Substitutions in a nanobody directed at a thioesterase

The target is a thioesterase from Pseudomonadota: MGHMNVMYYINFFDQASCHALSACGYKWTEMGDQNMGFADVKHTVEYKGEQKVGSPIVVESCVTRRGRTSLTLKHRMTNAETGELAATMEVITIHFDLAARKPVPLREDTIELIDSLLVENPED

The starting nanobody, numbered sequentially along its chain, is: DVQLVESGGGLVQAGGSLRVSCAASGRISRIGPMGWFRQAPGKEREFVAAINWHGDDTYYADSVKGRFTISRDSAKNTVYLQMNSLKPEDTAVYYCAASNWLFVIGEPLPSSMDYWGQGTQVTVSS

Predicted complex (target, then binder):
């Protein structure tokens, strides 16, 4: 039947998370140079309807919560032809020192930016 | 409490170029995707181009790829659409739109846009 498998959805949501973190001031190359990263500690995914392979999709992202070491992200995938909601994902991700292998606080110079970007739970 | 104002429309000969602008004001820190939709008489509004404010990703409708370029000026809170190699089929009212979503992958849907400008007319003569 040519339906998208779960790995297809997760790949798009992973891309969306990378873009959302970049918008929050965490560029991938800078984190690599500093031996820092983000580790996803929780995914909550809801699959709202099957999609055929090759269906055009759009993924929209926001940040909904900031903790001391963490961000909560929300993503929404919609079929671009039909307008139907395909899936949603909520991600809790932790700023992480890769060498020490432990959480660290969000960078002080990103706090004001992140707080300006926070959105209360967007409607599906 | 976000206002979008388009400018730069007008009449141009086929094959010519035109640049339209969209200035945003108000509570703009919450805006992520901004872009352009267009509507020709008797047709439905269609996506043209979009840019993510908090990243540099751009998206274009197939009908304009290679001819149109979307860009932004963060200091002026303005998004531009440079339209080259214009065709009579490009004749439409061009609407600026923006969304409260932080980021988008893919062509944003009209239903996902939270703010709309009043539109600027672009007319391409034969």
């Amino acid at each position: 039947m040519g339906h998208m498998n779960v790995m297809y959805y997760i790949n798009f949501f992973d891309q969306a998370s990378c873009h959302a973190l970049s918008a929050c001031g965490y560029k991938w190359t800078e984190m690599g140079d500093q031996n820092m990263g983000f580790a996803d500690v929780k995914h909550t995914v809801e699959y709202k309807g099957e999609q055929k392979v090759g269906s055009p999709i759009v993924v929209e992202s926001c940040v909904t919560r900031r903790g001391r070491t963490s961000l909560t992200l929300k993503h929404r995938m919609t079929n671009a032809e039909t307008g139907e909601l395909a899936a949603t994902m909520e991600v809790i991700t932790i700023h992480f020192d890769l060498a020490a292998r432990k959480p660290v606080p969000l960078r002080e110079d990103t706090i004001e930016l992140i707080d300006s970007l926070l959105v209360e739970n967007p409607e599906d | 409490d976000v206002q979008l104002v388009e400018s730069g429309g007008g009449l141009v000969q086929a094959g010519g170029s035109l640049r339209v602008s969209c200035a945003a004001s108000g509570r703009i820190s919450r805006i992520g995707p901004m872009g352009w939709f267009r509507q020709a008489p008797g047709k439905e509004r269609e996506f043209v181009a979009a840019i993510n404010w908090h990243g540099d990703d751009t998206y274009y409708a197939d009908s304009v790829k290679g001819r149109f370029t979307i860009s932004r000026d963060s200091a002026k809170n303005t998004v531009y659409l440079q339209m080259n190699s214009l065709k009579p089929e490009d004749t439409a009212v061009y609407y600026c739109a923006a969304s409260n979503w932080l980021f988008v992958i893919g062509e944003p849907l009209p239903s996902s846009m939270d703010y709309w400008g009043q539109g600027t007319q672009v007319t391409v003569s034969s």

All structures and binding effects described here are computed, not measured.

The first mutant, Asp57→Tyr/Glu107→Ile/Ser112→Tyr, is predicted to lower binding. In the starting nanobody, Asp57 of CDR2 and Glu107 of CDR3 only graze target His19 and Val58, respectively, while Ser112 of CDR3 hydrogen-bonds to target Glu60. The mutant cannot be placed reliably, and the blame cannot be divided among its substitutions. The starting design remains the current lead.

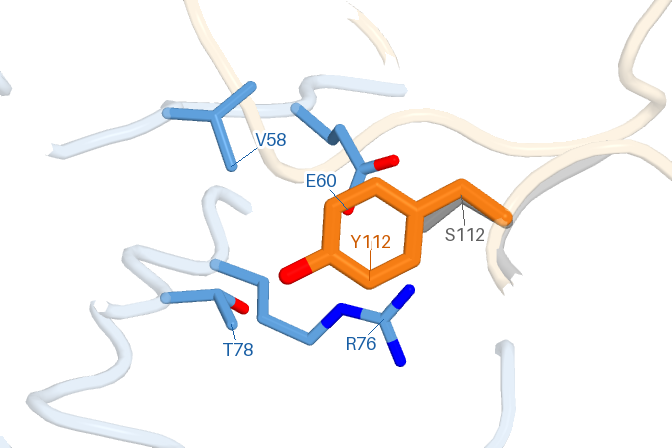
Ser112→Tyr, laid onto the earlier design's pose near target Val58, Glu60, Arg76 and Thr78, with the old side chain gray, the new one orange and target residues blue. Here and below, any dashes link polar atoms that lie close in one sampled model; a bond that most other predictions lack is treated as absent in the text.

The Pro108→Phe mutant is expected to bind worse and is dropped. This CDR3 proline merely brushes target Val58, yet with phenylalanine no convincing complex emerges. Proline restricts the backbone, so its value may lie in shaping the loop.

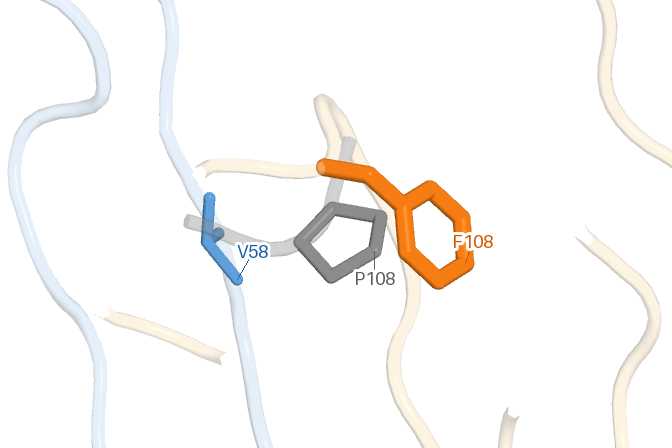
Pro108→Phe beside target Val58.

Next comes Asn100→Ser/Val104→Thr/Leu109→Trp, computed to be destabilizing for binding. In the lead's CDR3, Asn100 lies at the fringe of target Val119, Val104 rests against target Glu60, and Leu109 covers target Val58, Thr78 and Ala80. Tryptophan may be too large for that patch, but the pose is uncertain and no substitution is isolated.

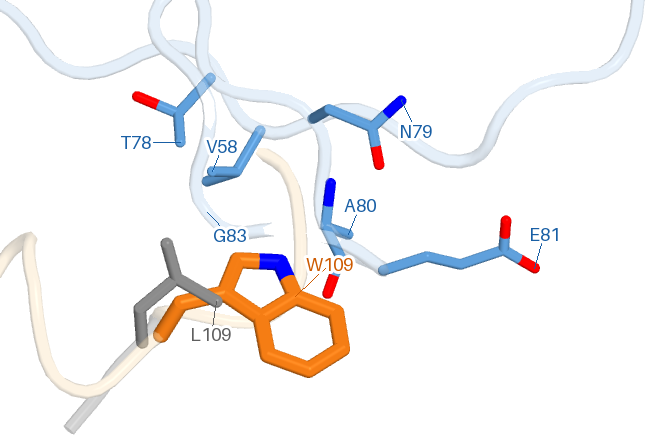
Leu109→Trp with target Val58, Thr78 and Ala80.

Under Phe103→Gln, predicted binding is better. Here the backbone of CDR3 hydrogen-bonds to that of Ser61, in a target strand, while the phenyl ring leans on His19 of a target helix. Glutamine preserves both interactions, fits against Ser61 and adds a hydrogen bond to it. An amide plausibly suits these polar neighbors better than a ring that cannot offer such a bond. This mutant becomes the current lead.

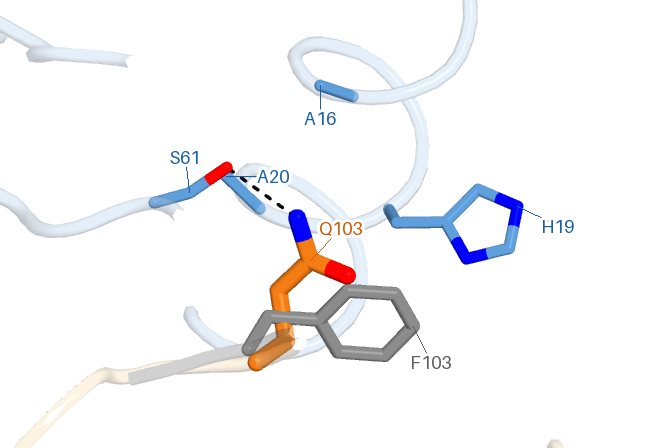
Phe103→Gln among target Ala16, His19, Ala20 and Ser61.

Trp101→Leu lowers computed binding. The CDR3 tryptophan spreads across target Glu60, Ser61, Cys62, Arg76 and Pro122, of which leucine reaches only Glu60. Binder Leu102 picks up target Cys24 and Val63, while binder Leu109 loses target Ala80. The new contacts apparently do not make up for the broad indole surface, and Trp101 stays.

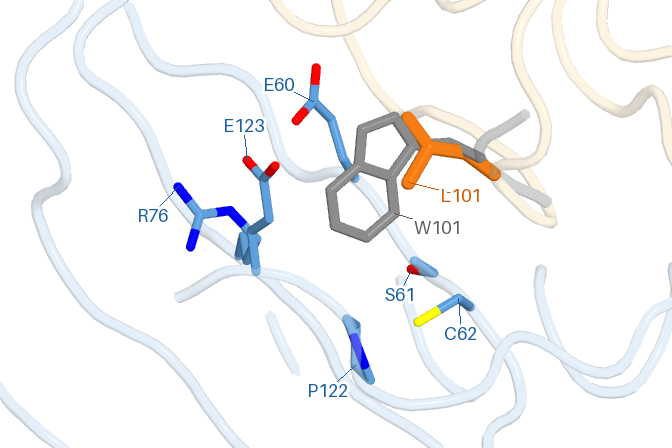
Trp101→Leu with target Glu60, Ser61, Cys62, Arg76 and Pro122.

The Ser112→Leu mutant is modelled as binding far worse, and is discarded. Leucine has no hydroxyl to offer target Glu60 and would put a larger, nonpolar group beside a carboxylate. That is a reasonable explanation, though the mutant's binding geometry is unresolved.

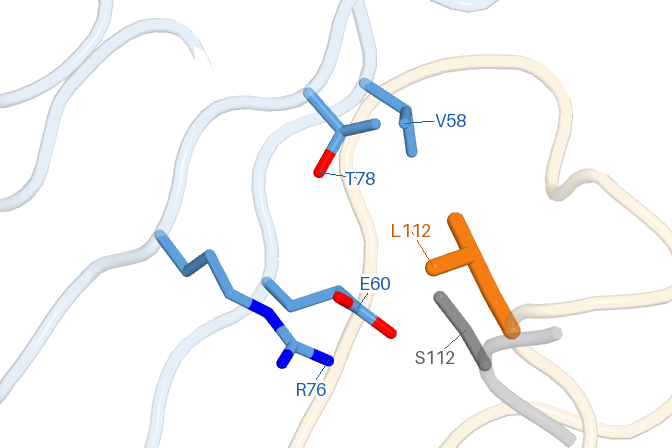
Ser112→Leu near target Val58, Glu60, Arg76 and Thr78.

Trp101→Tyr is destabilizing for binding in the prediction. Tyrosine retains target Glu60 and Ser61 but gives up Cys62, Arg76 and Pro122. Aromatic character alone seems insufficient in this lead, where the reach of the fused rings probably matters.

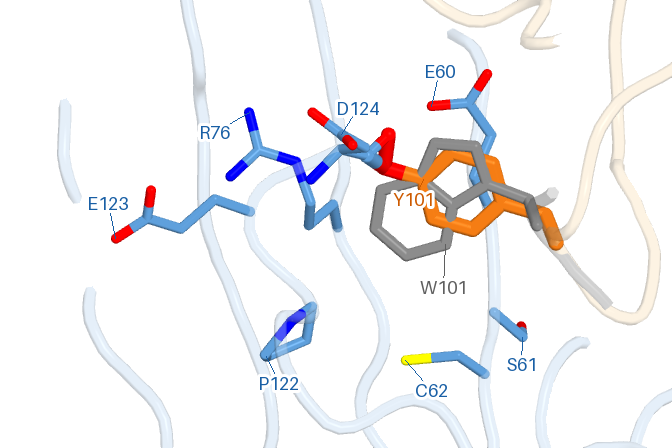
Trp101→Tyr with target Glu60, Ser61, Cys62, Arg76 and Pro122.

With Leu109→Pro, expected binding is far worse, and the nanobody finds no dependable position on the target. Proline is less able to cover target Val58, Thr78 and Ala80, and it also removes a backbone NH and constrains CDR3. Either effect could be responsible.

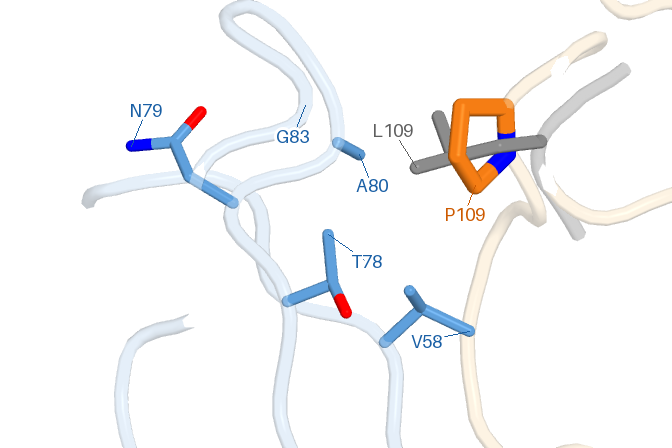
Leu109→Pro near target Val58, Thr78 and Ala80.

Leu102→Phe/Pro108→Trp/Leu109→Phe sharply lowers predicted binding. Binder Leu102 normally nestles among target Ala20, Ala23, Cys62 and Leu117, where helices meet the strand, and its backbone bonds to target Ser61. Binder Pro108 and Leu109 lie over target Val58. The added rings may crowd these sites, but there is no trustworthy structure to show it. Position 102 is never changed alone, so its share is unknown.

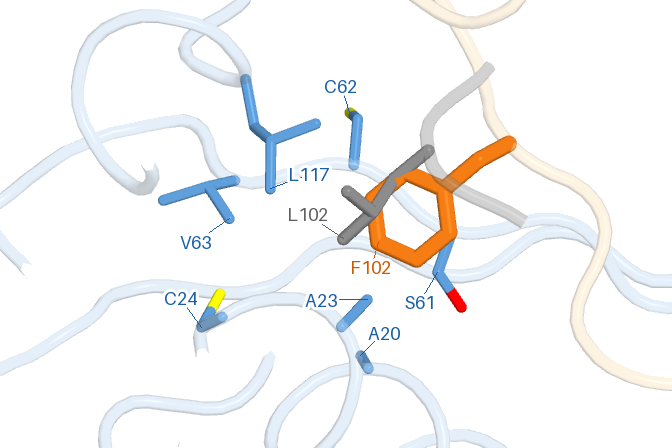
Leu102→Phe among target Ala20, Ala23, Cys24, Cys62, Val63 and Leu117.

The Asp57→Phe mutant is predicted to bind far worse and is set aside. In the current lead, binder Asp57 has come to hydrogen-bond with target His19, which it hardly reached at the start. Phenylalanine cannot make that bond, a likely reason why this mutant has no settled pose.

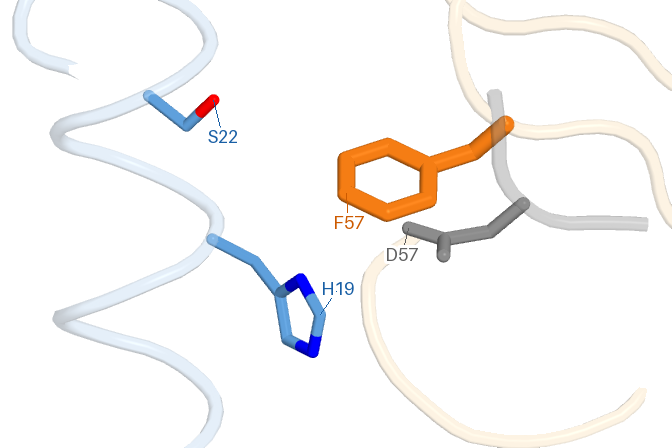
Asp57→Phe beside target His19 and Ser22.

The substitution Gln103→Asn is computed to stabilize binding. The shorter amide keeps the contact with target His19 and the backbone bond to target Ser61, but loses glutamine's packing and extra hydrogen bond at that serine. The contacts therefore do not explain the gain. Asn103 is carried forward in the current lead.

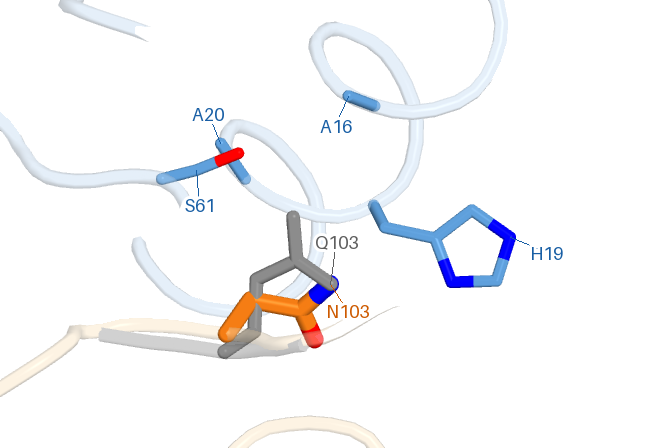
Gln103→Asn among target Ala16, His19, Ala20 and Ser61.

Under Trp101→Leu, now alongside Asn103, modelled binding is worse. Tryptophan in this lead covers target Glu60, Ser61, Cys62 and Arg76, and leucine again holds only Glu60. Binder Leu102 gains target Val63, which seems too little compensation.

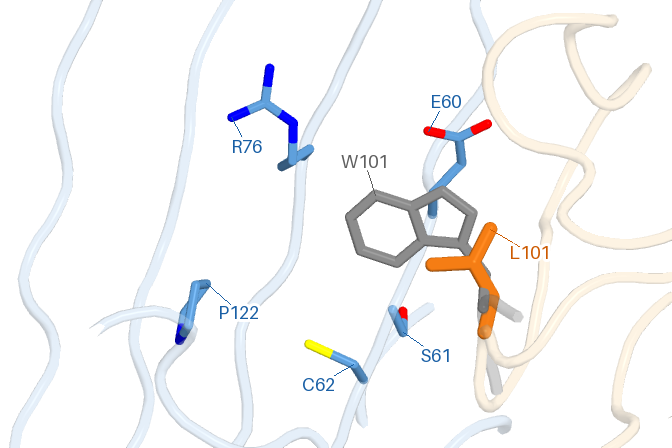
Trp101→Leu with target Glu60, Ser61, Cys62 and Arg76.

Trp101→Arg greatly reduces expected binding, leaving the complex poorly defined. Arginine might in principle pair with target Glu60, but it would also bring positive charge near target Arg76 and replace a rigid plate with a flexible chain.

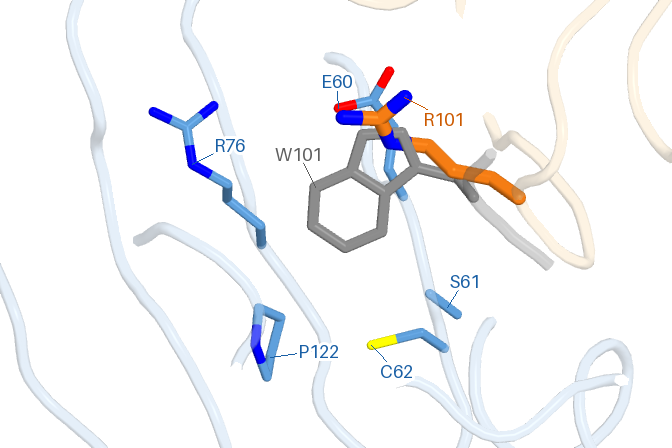
Trp101→Arg near target Glu60, Cys62 and Arg76.

The Trp101→Glu mutant is also predicted to bind far worse, with no reliable placement, so Trp101 is retained. Glutamate poses the opposite problem, a potential partner in target Arg76 but repulsion from target Glu60. Since both charges fare so poorly, the site probably rewards uncharged packing more than an attempted salt bridge.

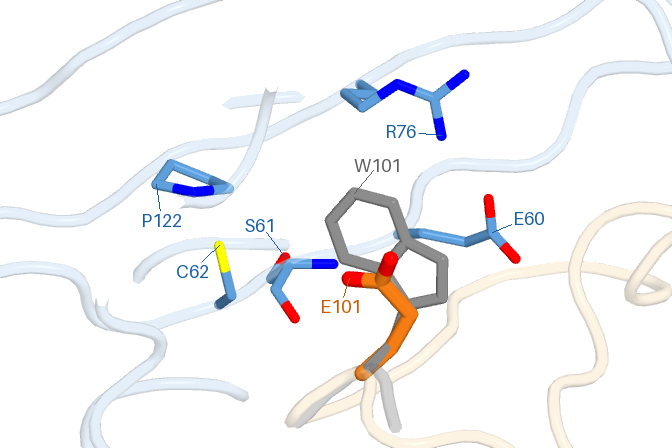
Trp101→Glu near target Glu60, Cys62 and Arg76.

Asn103→Leu is strongly destabilizing for computed binding. Leucine keeps target His19 and the backbone bond to target Ser61, and even adds packing against target Ala20 and Ser61, so more contact is not enough. With both amides preferred to phenylalanine, and leucine well behind asparagine, the inference is that this position needs polarity.

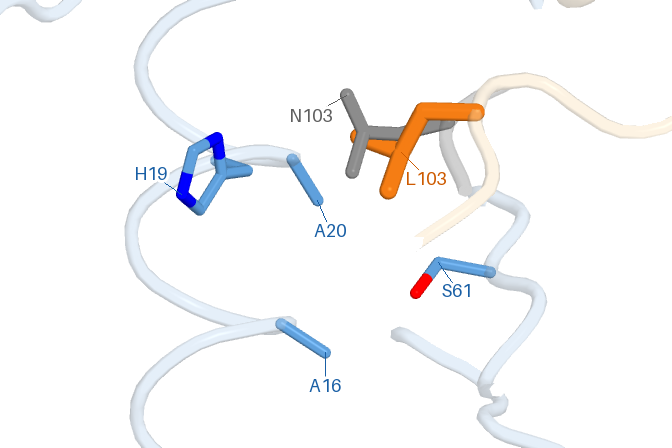
Asn103→Leu among target Ala16, His19, Ala20 and Ser61.

With His54→Asn, predicted binding is worse. The CDR2 histidine sits against Ala23 and Leu117 on the target's helices, whereas asparagine only skims target Ser22 and Ala23. The smaller side chain presumably cannot span this largely nonpolar surface, and His54 stays.

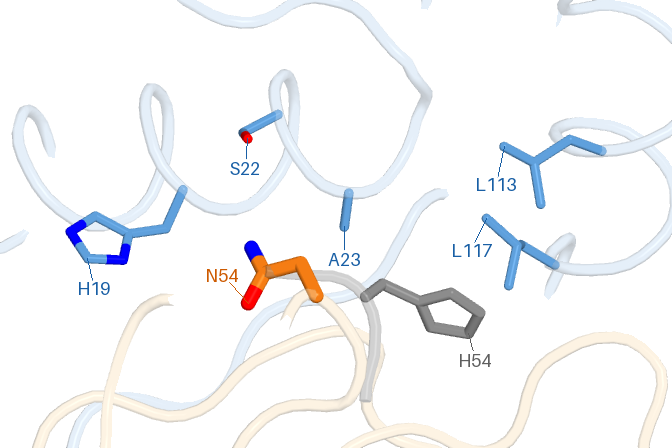
His54→Asn near target Ser22, Ala23, Leu113 and Leu117.

Here Leu109→Phe lowers modelled binding. The ring maintains leucine's contacts with target Val58, Thr78 and Ala80 and extends to Gly83, so no lost contact accounts for the result. Leucine's branched shape may simply fit better, and the lead keeps it.

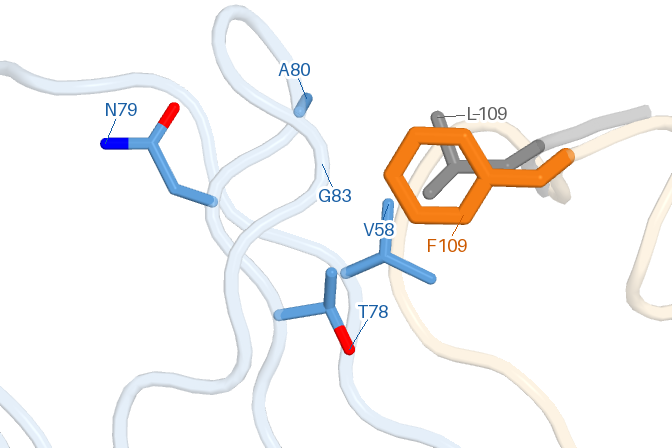
Leu109→Phe with target Val58, Thr78, Ala80 and Gly83.

The Pro33→Ile/Trp101→Leu/Asn103→Gln mutant is predicted to bind far better and becomes the current lead. Position 33, in CDR1, has no persistent target contact with either side chain, and Leu101 again touches only target Glu60. Gln103, however, now fits among target Ala16, His19, Ala20 and Ser61. It hydrogen-bonds to His19, Ser61 and the backbone of target Val59, while the backbone pairing with Ser61 persists. CDR1 also engages, with Ser29 and Arg30 hydrogen-bonding to target Ser116. Binder His54 trades target Ala23 for Leu113, and binder Leu102 and Leu109 lose target Leu117 and Ala80, respectively.

The earlier Trp101→Leu mutant of the Gln103 lead makes a useful comparison. It fell short of that lead, and it differs from this design only in having proline at position 33. Pro33→Ile therefore appears decisive in this background, perhaps by letting CDR1 and the neighboring loops settle differently. Whether Leu101 helps or is merely tolerated is unknown, because Ile33 is never tried with Trp101.

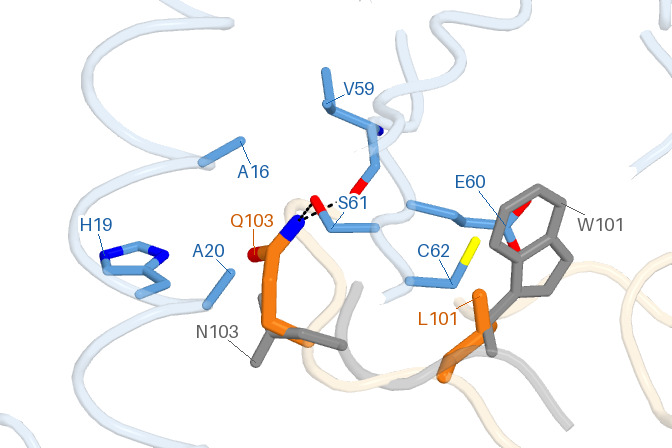
Asn103→Gln and Trp101→Leu with target Ala16, His19, Ala20, Val59, Glu60 and Ser61.

This last mutant is the best overall, with a confidently modelled interface and far better predicted binding than the start, from which it differs by Pro33→Ile/Trp101→Leu/Phe103→Gln. Its sequence is: DVQLVESGGGLVQAGGSLRVSCAASGRISRIGIMGWFRQAPGKEREFVAAINWHGDDTYYADSVKGRFTISRDSAKNTVYLQMNSLKPEDTAVYYCAASNLLQVIGEPLPSSMDYWGQGTQVTVSS

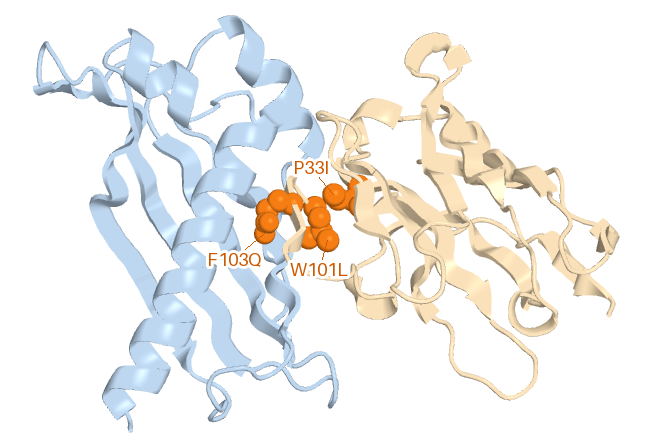
The final complex, with the target pale blue, the nanobody pale orange and side chains that differ from the start shown as orange spheres.

For this target, the predictions favor a CDR3 laid along the exposed strand, with the backbones of binder residues 102 and 103 bonded to target Ser61 and that of Ile105 to target Val59. Nonpolar side chains flank a polar center. Binder Leu102 sits among target Ala20, Ala23, Cys24, Cys62 and Val63, and binder Ile105 meets target Gln15, Ala16 and His19, although neither is tested alone. Between them, position 103 does best with an amide facing target His19 and Ser61. Leucine is preferred at binder position 109, over target Val58 and Thr78, and serine at 112, as a partner for target Glu60.

Outside CDR3, the predictions favor keeping Asp57 and His54 and placing isoleucine at 33, with CDR1 reaching target Ser116 and Leu118. Binder position 101 depends on context: tryptophan is the best residue tried while Pro33 is present, but leucine serves alongside Ile33 and Gln103. The computed results argue against charge at 101, hydrophobic side chains at 57, 103 and 112, phenylalanine at 108, and proline or phenylalanine at 109. Added contact alone is a poor guide on this surface, and a residue with no steady hold on the target can still change the predicted fit substantially.